# A Minibinder for an Aquimarina DUF4375 Protein

The target was a DUF4375 domain-containing protein from Aquimarina, possibly a single domain of it. All structures and binding effects described here were computed, and none was measured in a laboratory.

Target sequence: MRVFGSLLLMIMIMTHNLYAQDMEAIREGFKNASSSELKSDSFLELTERAYQETKTPLMQGYYGVALAVNASFANNIFSKIGDFNKGKKQIDKAISKAKDNIELRMIRLSVQANAPKIAGYYKNIDEDKSFLLSHIDKVEDKELKQFIKGFMENTDVF

Starting design, an 87-residue minibinder: EKYTKENLRKFYKYLKENFKDMGLEELGRDTLEEYRRYKRLLKEAGGKNPFYKRAVEFYKEALELMIGLLEQYYPEYDTEEYKREVQ

Predicted complex (target, then binder):
């Protein structure tokens, strides 16, 4: 009877599946992060951990949008703008590493389209809008395509 | 108060670095228009939408900041419309 081998295989399967589940949680967190400070804090914690563990441009972008959203709950306008700039820097760095990533372009557009102009982050709206429009039909990942289409349907710039 | 000359100076430097094509007057006008818009949206939502409520609070603070900046750096500019709006 090989009970020990089956247990090790189950442990390895469980650890591999945690990363895939993280993407679903991250995209849901993104949709809901601005609805309350609690959800914003949870999304920031999730994305910071995901970025530290993976070091990928995509997770850097999600960490950046989490910082930007969380800034809206800071105590005063100076702290809000300062904390927002931390998010802006992470998003711009992520895109500089992966310019063709449509999910990163959606992230930057989401932040720039919803940020107040006094926060100084609005210069790429037309660029990222055009990128999404010209590339969305080429996305082969059905879940990603539907996620980005949902964003486009709920964003006033389209 | 919370808009000291030093805080305004630091923020003015930030604005100049990030708004090369938009002057302080234009940014102030935009801030006033957004404040009015979110007040209208909140009223139309029965005063209960938490996102609109946070936006109204932010833009009120932003407009107070813009009044401080305009008075410090553009003293000839008439800020009475802005002041009436935040009162």
């Amino acid at each position: 009877m090989r009970v020990f081998g089956s247990l090790l295989l189950m442990i390895m399967i469980m650890t591999h599946n945690l990363y895939a589940q993280d993407m679903e949680a991250i995209r849901e967190g993104f949709k809901n992060a601005s609805s309350s400070e609690l959800k914003s804090d949870s999304f920031l914690e999730l994305t910071e951990r995901a970025y530290q563990e993976t070091k990928t441009p995509l997770m850097q972008g999600y960490y950046g949008v989490a910082l930007a959203v969380n800034a809206s709950f800071a105590n005063n306008i100076f702290s809000k703008i300062g904390d927002f700039n931390k998010g802006k820097k992470q998003i711009d760095k992520a895109i500089s590493k992966a310019k063709d990533n449509i999910e990163l372009r959606m992230i930057r557009l989401s932040v720039q389209a919803n940020a107040p102009k006094i926060a100084g982050y609005y210069k790429n709206i037309d660029e990222d809008k055009s990128f999404l429009l010209s590339h969305i039909d080429k996305v082969e990942d059905k879940e990603l395509k539907q996620f980005i289409k949902g964003f486009m349907e709920n964003t006033d710039v389209f | 108060e919370k808009y000291t000359k030093e805080n305004l100076r630091k923020f003015y430097k930030y604005l100049k670095e990030n708004f090369k094509d938009m002057g302080l007057e234009e940014l102030g006008r935009d801030t006033l228009e957004e404040y009015r818009r979110y007040k209208r949206l909140l009223k139309e939502a029965g005063g209960k939408n938490p996102f609109y409520k946070r936006a109204v609070e932010f833009y009120k603070e932003a407009l107070e900041l813009m009044i401080g900046l305009l008075e410090q750096y553009y003293p000839e500019y008439d800020t009475e419309e802005y002041k009436r709006e935040v009162q």

The site combined two hydrophobic patches on the target, Ile77, Phe78 and Ile81 on one side and Pro116 and Ile118 on the other. Around them lay Ser34, Phe73, Asn85 and several lysines. The binder faced this surface with three helices and adjoining loops. Each mutant was made from the best design so far, the incumbent, and compared with it. Replacements were always in the binder, and the residues they contacted belonged to the target.

1. The first mutant combined Tyr3→Glu and Leu65→Val. Loop residue Tyr3 had rested on Phe78, and Leu65, in helix 3, on Ile77 and Phe78. Computed binding went down sharply, and no reliable pose emerged. A charge and a shorter side chain may have covered this hydrophobic patch poorly, though their effects could not be separated.

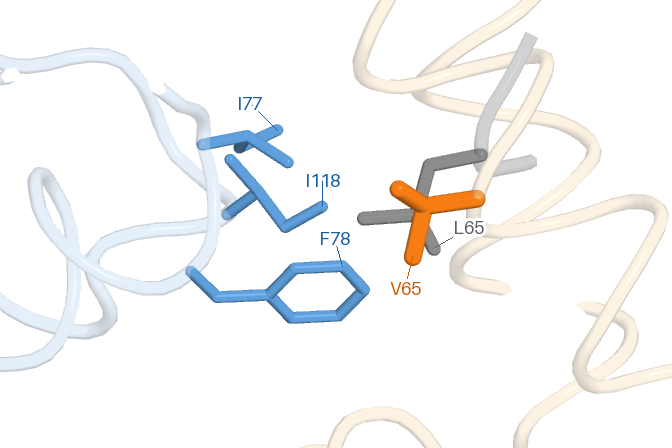
Leu65→Val near target Ile77, Phe78 and Ile118, with the old side chain gray, the new one orange and target residues blue. Throughout, dashed lines are the polar contacts of just the one model drawn; a bond that most other predictions lack is treated as absent in the text.

2. Tyr3→Phe, Glu61→Tyr and Leu65→Glu came together. Besides the contacts of Tyr3 and Leu65, this involved Glu61 in helix 3, which lay against Asn76 and Ile77 and hydrogen-bonded to the latter's backbone. The result was a large predicted loss, with the binder's placement uncertain. A carboxylate against Ile77 and Phe78 was one plausible cause.

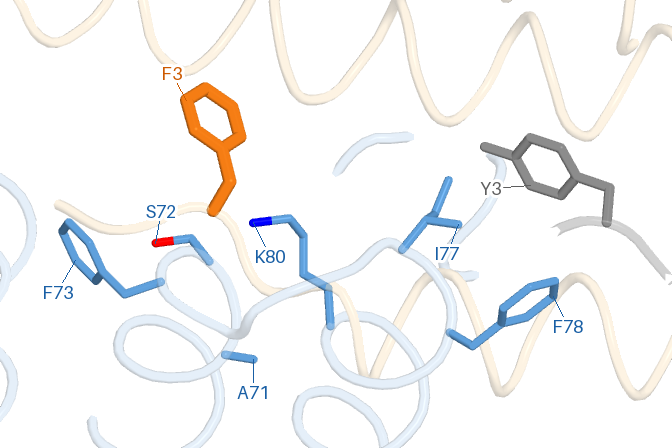
Tyr3→Phe, overlaid on the earlier pose, near target Phe73, Ile77 and Phe78.

3. Arg54→Phe and Ala62→Lys both altered helix 3. Arg54 had hydrogen-bonded to the Ser34 backbone and leaned on Phe73, while Ala62 grazed Ile77 and Ile118. By the model, the mutant was far less likely to bind, and it had no dependable pose. Phenylalanine could not supply that hydrogen bond, and lysine may have crowded the isoleucines.

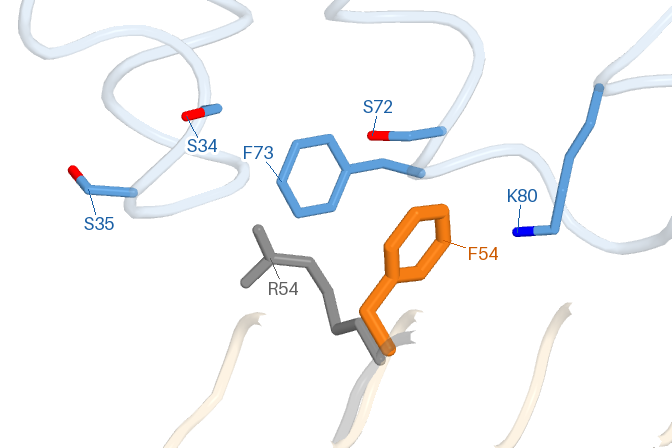
Arg54→Phe, overlaid on the earlier pose, near target Ser34 and Phe73.

4. Leu27→Val, in helix 2, joined Arg54→Gln and Ala62→His. Leu27 had packed against Lys117 and Ile118, Arg54 reached Ser34 and Phe73, and Ala62 sat close to Ile77 and Ile118. The modelled interaction got much weaker, leaving no trustworthy complex. Shorter reach at 27 or 54, or bulk at 62, could have been responsible.

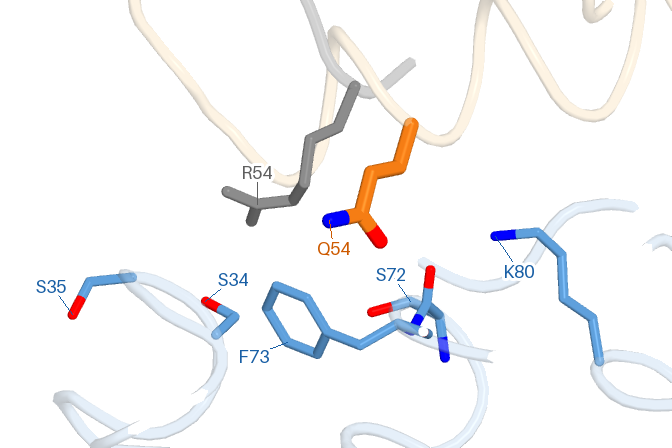
Arg54→Gln near target Ser34 and Phe73.

5. Asp30→Ser replaced a helix 2 residue that formed a salt bridge with Lys117. Computed binding was essentially unchanged, and the incumbent stayed. Serine only brushed Lys117, while binder Asp21 gained a salt bridge with Lys123. The original ion pair may have been worth little, or the new one compensated.

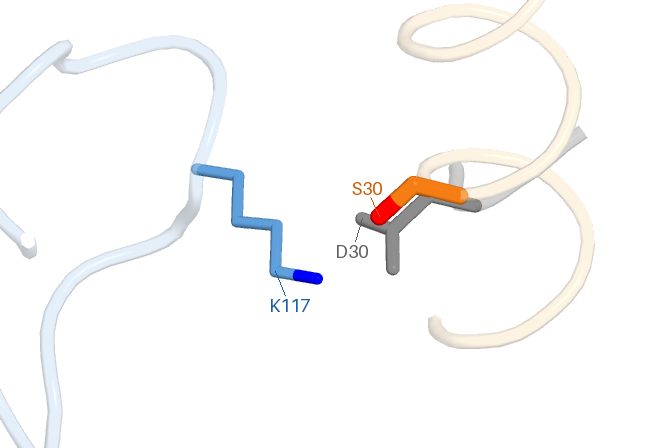
Asp30→Ser beside target Lys117.

6. The next mutant carried Asn7→Tyr, Tyr14→Trp and Phe58→Leu. In helix 1, Asn7 had touched Phe78, and Tyr14 had packed on Ile81 and Asn85 while hydrogen-bonding to the Ala119 backbone. Phe58, in helix 3, contacted Ile77, Lys80, Pro116 and Ile118. The combination was predicted to impair binding severely. With no credible pose, the loss could not be assigned to any one replacement.

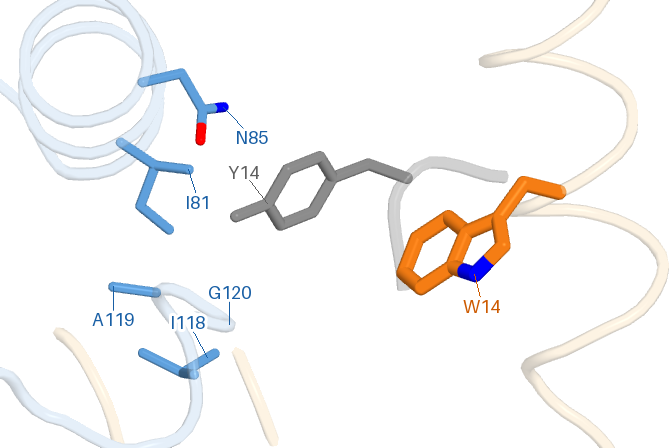
Tyr14→Trp, overlaid on the earlier pose, near target Ile81, Asn85 and Ala119.

7. Asn18→Leu changed a helix 1 residue hydrogen-bonded to Lys88. A large predicted loss followed, and the binder could not be placed with confidence. Leucine may have suited this polar edge badly, quite apart from its inability to form the bond.

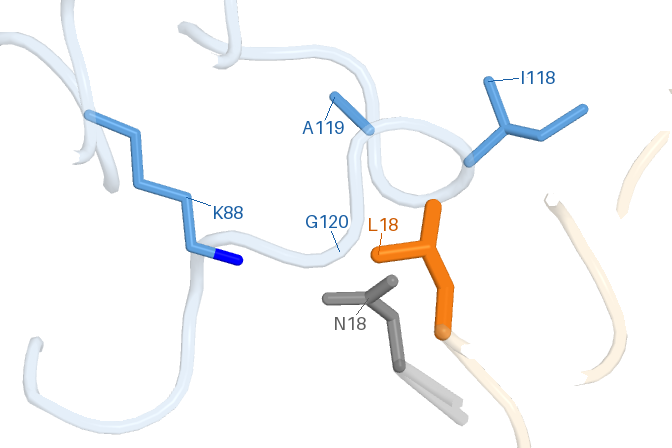
Asn18→Leu near target Lys88 and Ala119.

8. Lys2→Leu altered a loop residue with no persistent target contact. The modelled interaction became far weaker and the pose unreliable. The contacts offered no explanation.

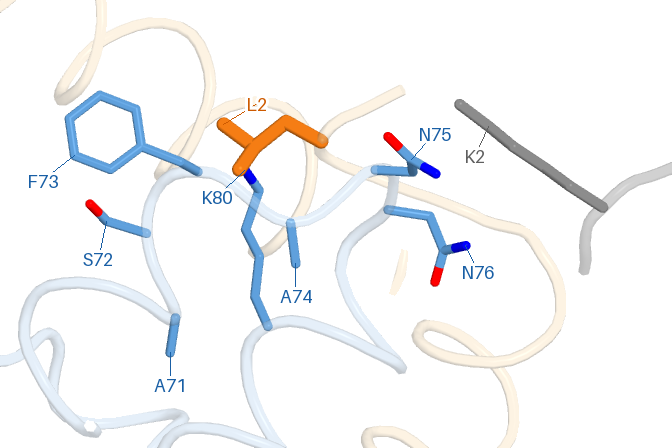
Lys2→Leu, overlaid on the earlier pose, near target Phe73, Asn75 and Asn76.

9. Tyr3→Ile was paired with Phe19→Trp. Tyr3 had covered Phe78, and loop residue Phe19 had lain against Lys117, Ile118, Gly120 and Tyr122. Computed binding fell steeply, without a convincing pose. Either the missing ring at 3 or the larger ring at 19 might have spoiled the fit.

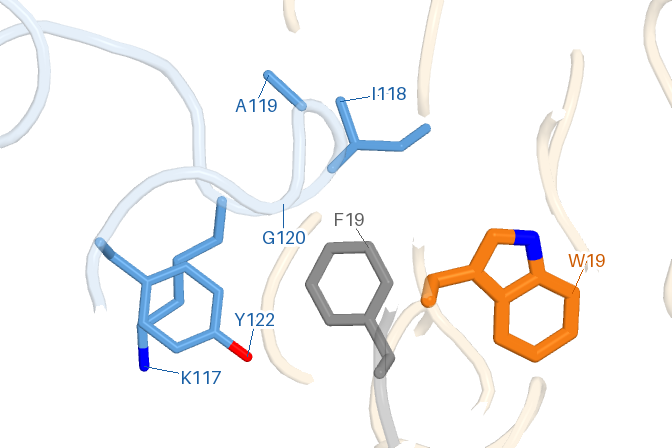
Phe19→Trp near target Lys117, Ile118, Gly120 and Tyr122.

10. Phe51→Ile changed a helix 3 residue that made no lasting contact with the target. It brought a predicted gain and became the incumbent. Ile51 lightly touched Ser34, while binder Asn18 lost its hydrogen bond to Lys88, which thus appeared dispensable. The smaller side chain perhaps sat more easily beside Ser34, but so faint a contact explained little.

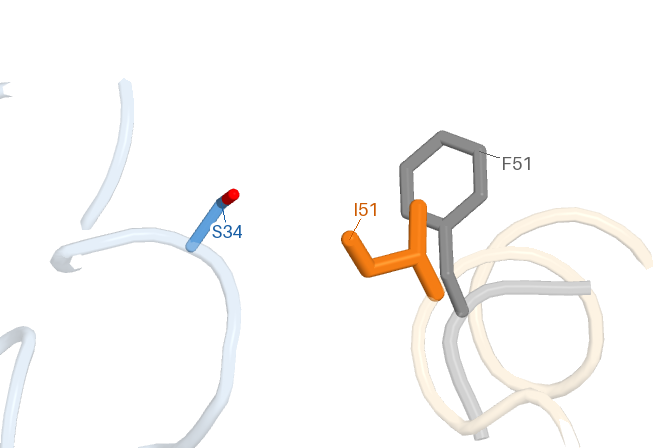
Phe51→Ile beside target Ser34.

11. Arg54→Tyr replaced, on its own, the arginine that contacted the Ser34 backbone and Phe73. The mutant was much less likely to bind, by the model. Tyrosine settled against Ser72 instead, and binder Leu27 came away from Ile118. Arginine's long, flexible chain and hydrogen-bonding tip probably served both original partners in a way the ring could not.

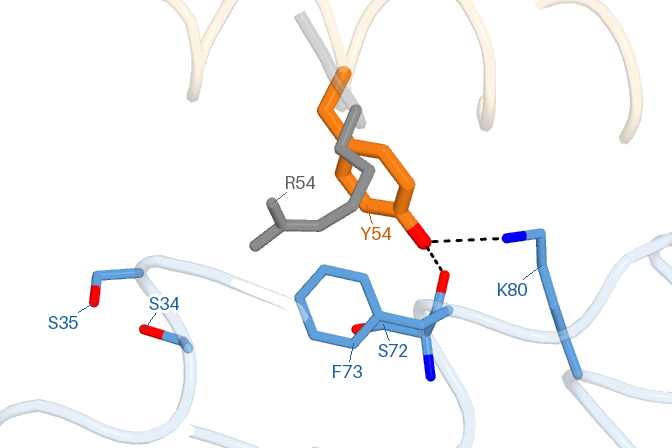
Arg54→Tyr near target Ser34, Ser72 and Phe73.

12. Glu61→Asp shortened the acidic side chain that had contacted Asn76 and Ile77 and bonded to the Ile77 backbone. Computed binding went up, and the replacement was carried forward. Asp61 only grazed Ile77, so the contacts did not account for the gain. A shorter chain may have kept its charge clear of the hydrophobic patch.

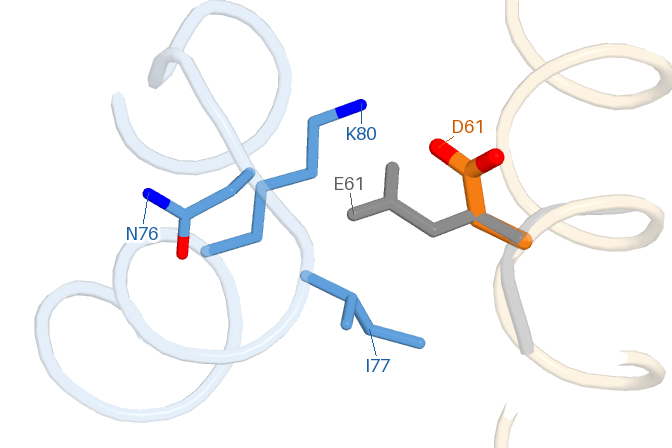
Glu61→Asp near target Asn76, Ile77 and Lys80.

13. Phe19→Val reduced the loop side chain that had spread across Lys117, Ile118, Gly120 and Tyr122. This was predicted to impair binding greatly, and no reliable pose was found. With its neighbours in the binder unchanged, valine probably left too much of the target loop uncovered.

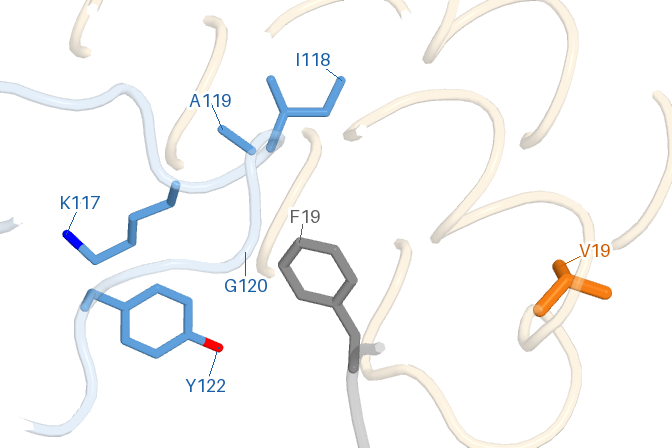
Phe19→Val, overlaid on the earlier pose, near target Lys117, Ile118 and Tyr122.

14. Phe58→Leu, now alone, replaced the ring lying among Ile77, Lys80, Pro116 and Ile118. The modelled interaction weakened drastically, and the binder's position became uncertain. Hydrophobicity was evidently not enough: the broad ring probably bridged the two patches where leucine fell short.

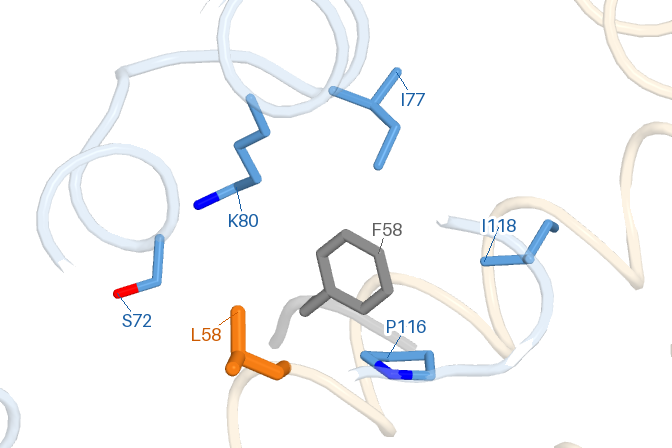
Phe58→Leu among target Ile77, Lys80, Pro116 and Ile118.

15. Leu15→Tyr, Arg54→Val and Asp61→Met were combined. Leu15, in helix 1, had grazed Ile118, Arg54 had held Ser34 and Phe73, and Asp61 had brushed Ile77. The predicted loss was large. Neither Tyr15 nor Val54 kept a steady contact, although Met61 reached Lys80. Elsewhere, binder Tyr14 lost a hydrogen bond to Asn85 but packed on Ala119, Asn18 regained Lys88, and Ala62 met Ile118. Given the eleventh mutant, removal of the arginine was a likely contributor.

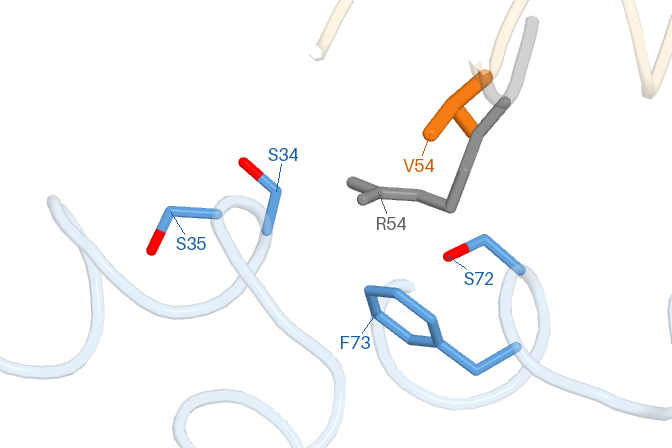
Arg54→Val near target Ser34 and Phe73.

16. Asn7→Glu accompanied Thr31→Ile. Asn7 had rested on Phe78, while Thr31, in helix 2, had no regular partner. The modelled interaction got stronger, and both replacements entered the incumbent. Glu7 still packed on Phe78, and Ile31 just reached Ile118. Binder Tyr14 exchanged its hydrogen bond to Asn85 for one to the Ile118 backbone, Asp61 packed on Ile77, and Phe11 left Ile81. Glutamate's longer stem or isoleucine's nonpolar surface may have helped, but neither was tested alone.

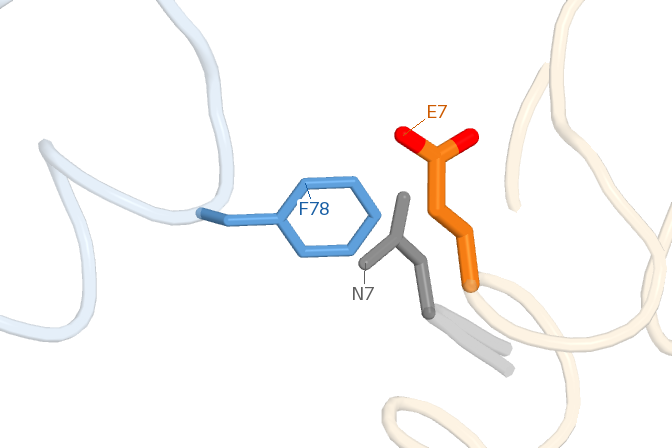
Asn7→Glu beside target Phe78.

17. Tyr14→Phe came with Leu70→Phe. Tyr14 had packed on Ile81 and hydrogen-bonded to the backbone of Ile118 and Ala119, whereas Leu70, in helix 3, had no steady target contact. Computed binding went down. Phe14 kept Ile81 but lost the bonds, and Phe70 stayed out of the interface. New packing of binder Phe11 on Ile81 and Ile31 on Ile118 did not compensate. The missing hydroxyl was the likelier cause, though an indirect effect of Phe70 remained possible.

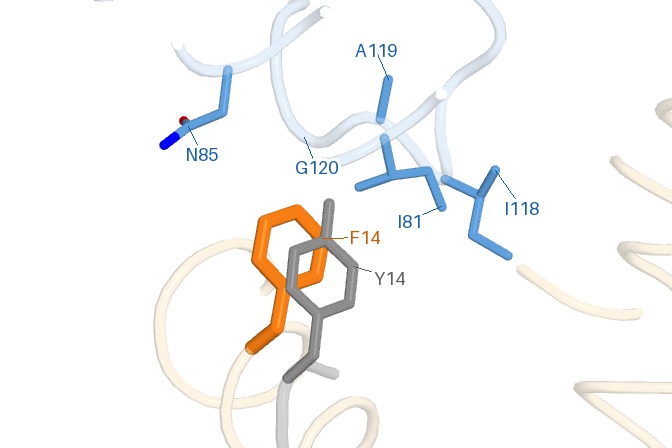
Tyr14→Phe near target Ile81, Ile118 and Ala119.

18. Phe11→Met and Leu15→Ile, both in helix 1, joined Phe19→Val. Phe11 had packed on Ile118, Leu15 had grazed it, and Phe19 had covered Lys117, Ile118, Gly120 and Tyr122. The set was predicted to improve binding and was retained. Met11 spanned Phe78, Ile81 and Ile118, Ile15 packed on Ile118, and Val19 kept Ile118 and Tyr122. Binder Tyr14 moved a hydrogen bond from Ile118 back to Asn85 and packed on Asn85 and Ala119, while Met22 left Tyr122 and Asp61 loosened from Ile77. Since valine alone had brought a large predicted loss, it probably depended on repacking by its new neighbours, or on the replacements of the sixteenth mutant.

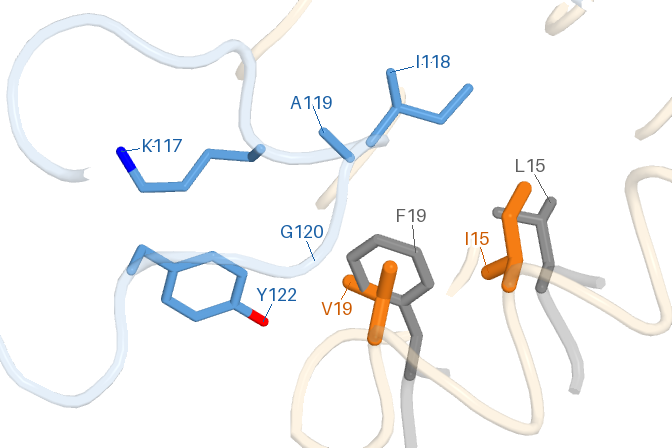
Phe19→Val and Leu15→Ile near target Lys117, Ile118 and Tyr122.

The eighteenth mutant was the best overall, with a confidently modelled interface and a large predicted gain over the start. It carried Asn7→Glu, Phe11→Met, Leu15→Ile, Phe19→Val, Thr31→Ile, Phe51→Ile and Glu61→Asp.

Final design: EKYTKEELRKMYKYIKENVKDMGLEELGRDILEEYRRYKRLLKEAGGKNPIYKRAVEFYKDALELMIGLLEQYYPEYDTEEYKREVQ

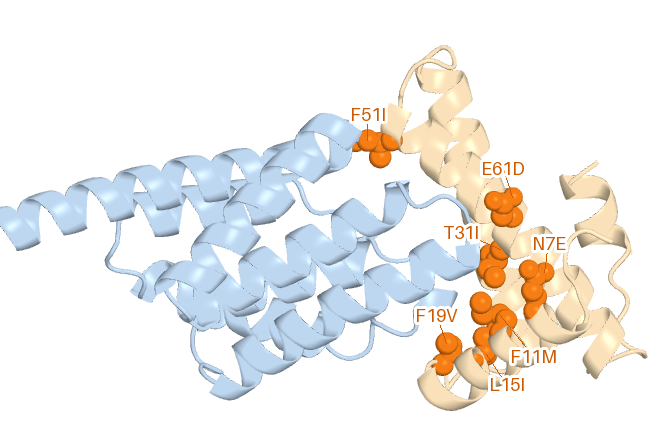
The final complex, with the target pale blue, the binder pale orange and side chains that differ from the start as orange spheres.

For this target, the predictions favored close nonpolar cover of both hydrophobic patches. Binder Phe58 bridged them with an aromatic ring, Tyr3 and Leu65 lay on the Ile77 and Phe78 side, and Met11, Ile15, Val19 and Leu27 gathered around Ile118, with Tyr59 on Pro116. They also favored polar groups that reached the target's backbone: arginine at 54 for Ser34 and, less certainly, tyrosine at 14 for Ala119. At the margins, isoleucine was preferred at 51 and a short acid at 61, while the salt bridge from 30 appeared optional.

The predictions argued against replacing Arg54, shrinking Phe58, putting leucine at 2 or 18, or shrinking residue 19 without other changes nearby. Bulk at 62 and a shorter or charged residue at 65 were also suspect, although these were tried only in combination.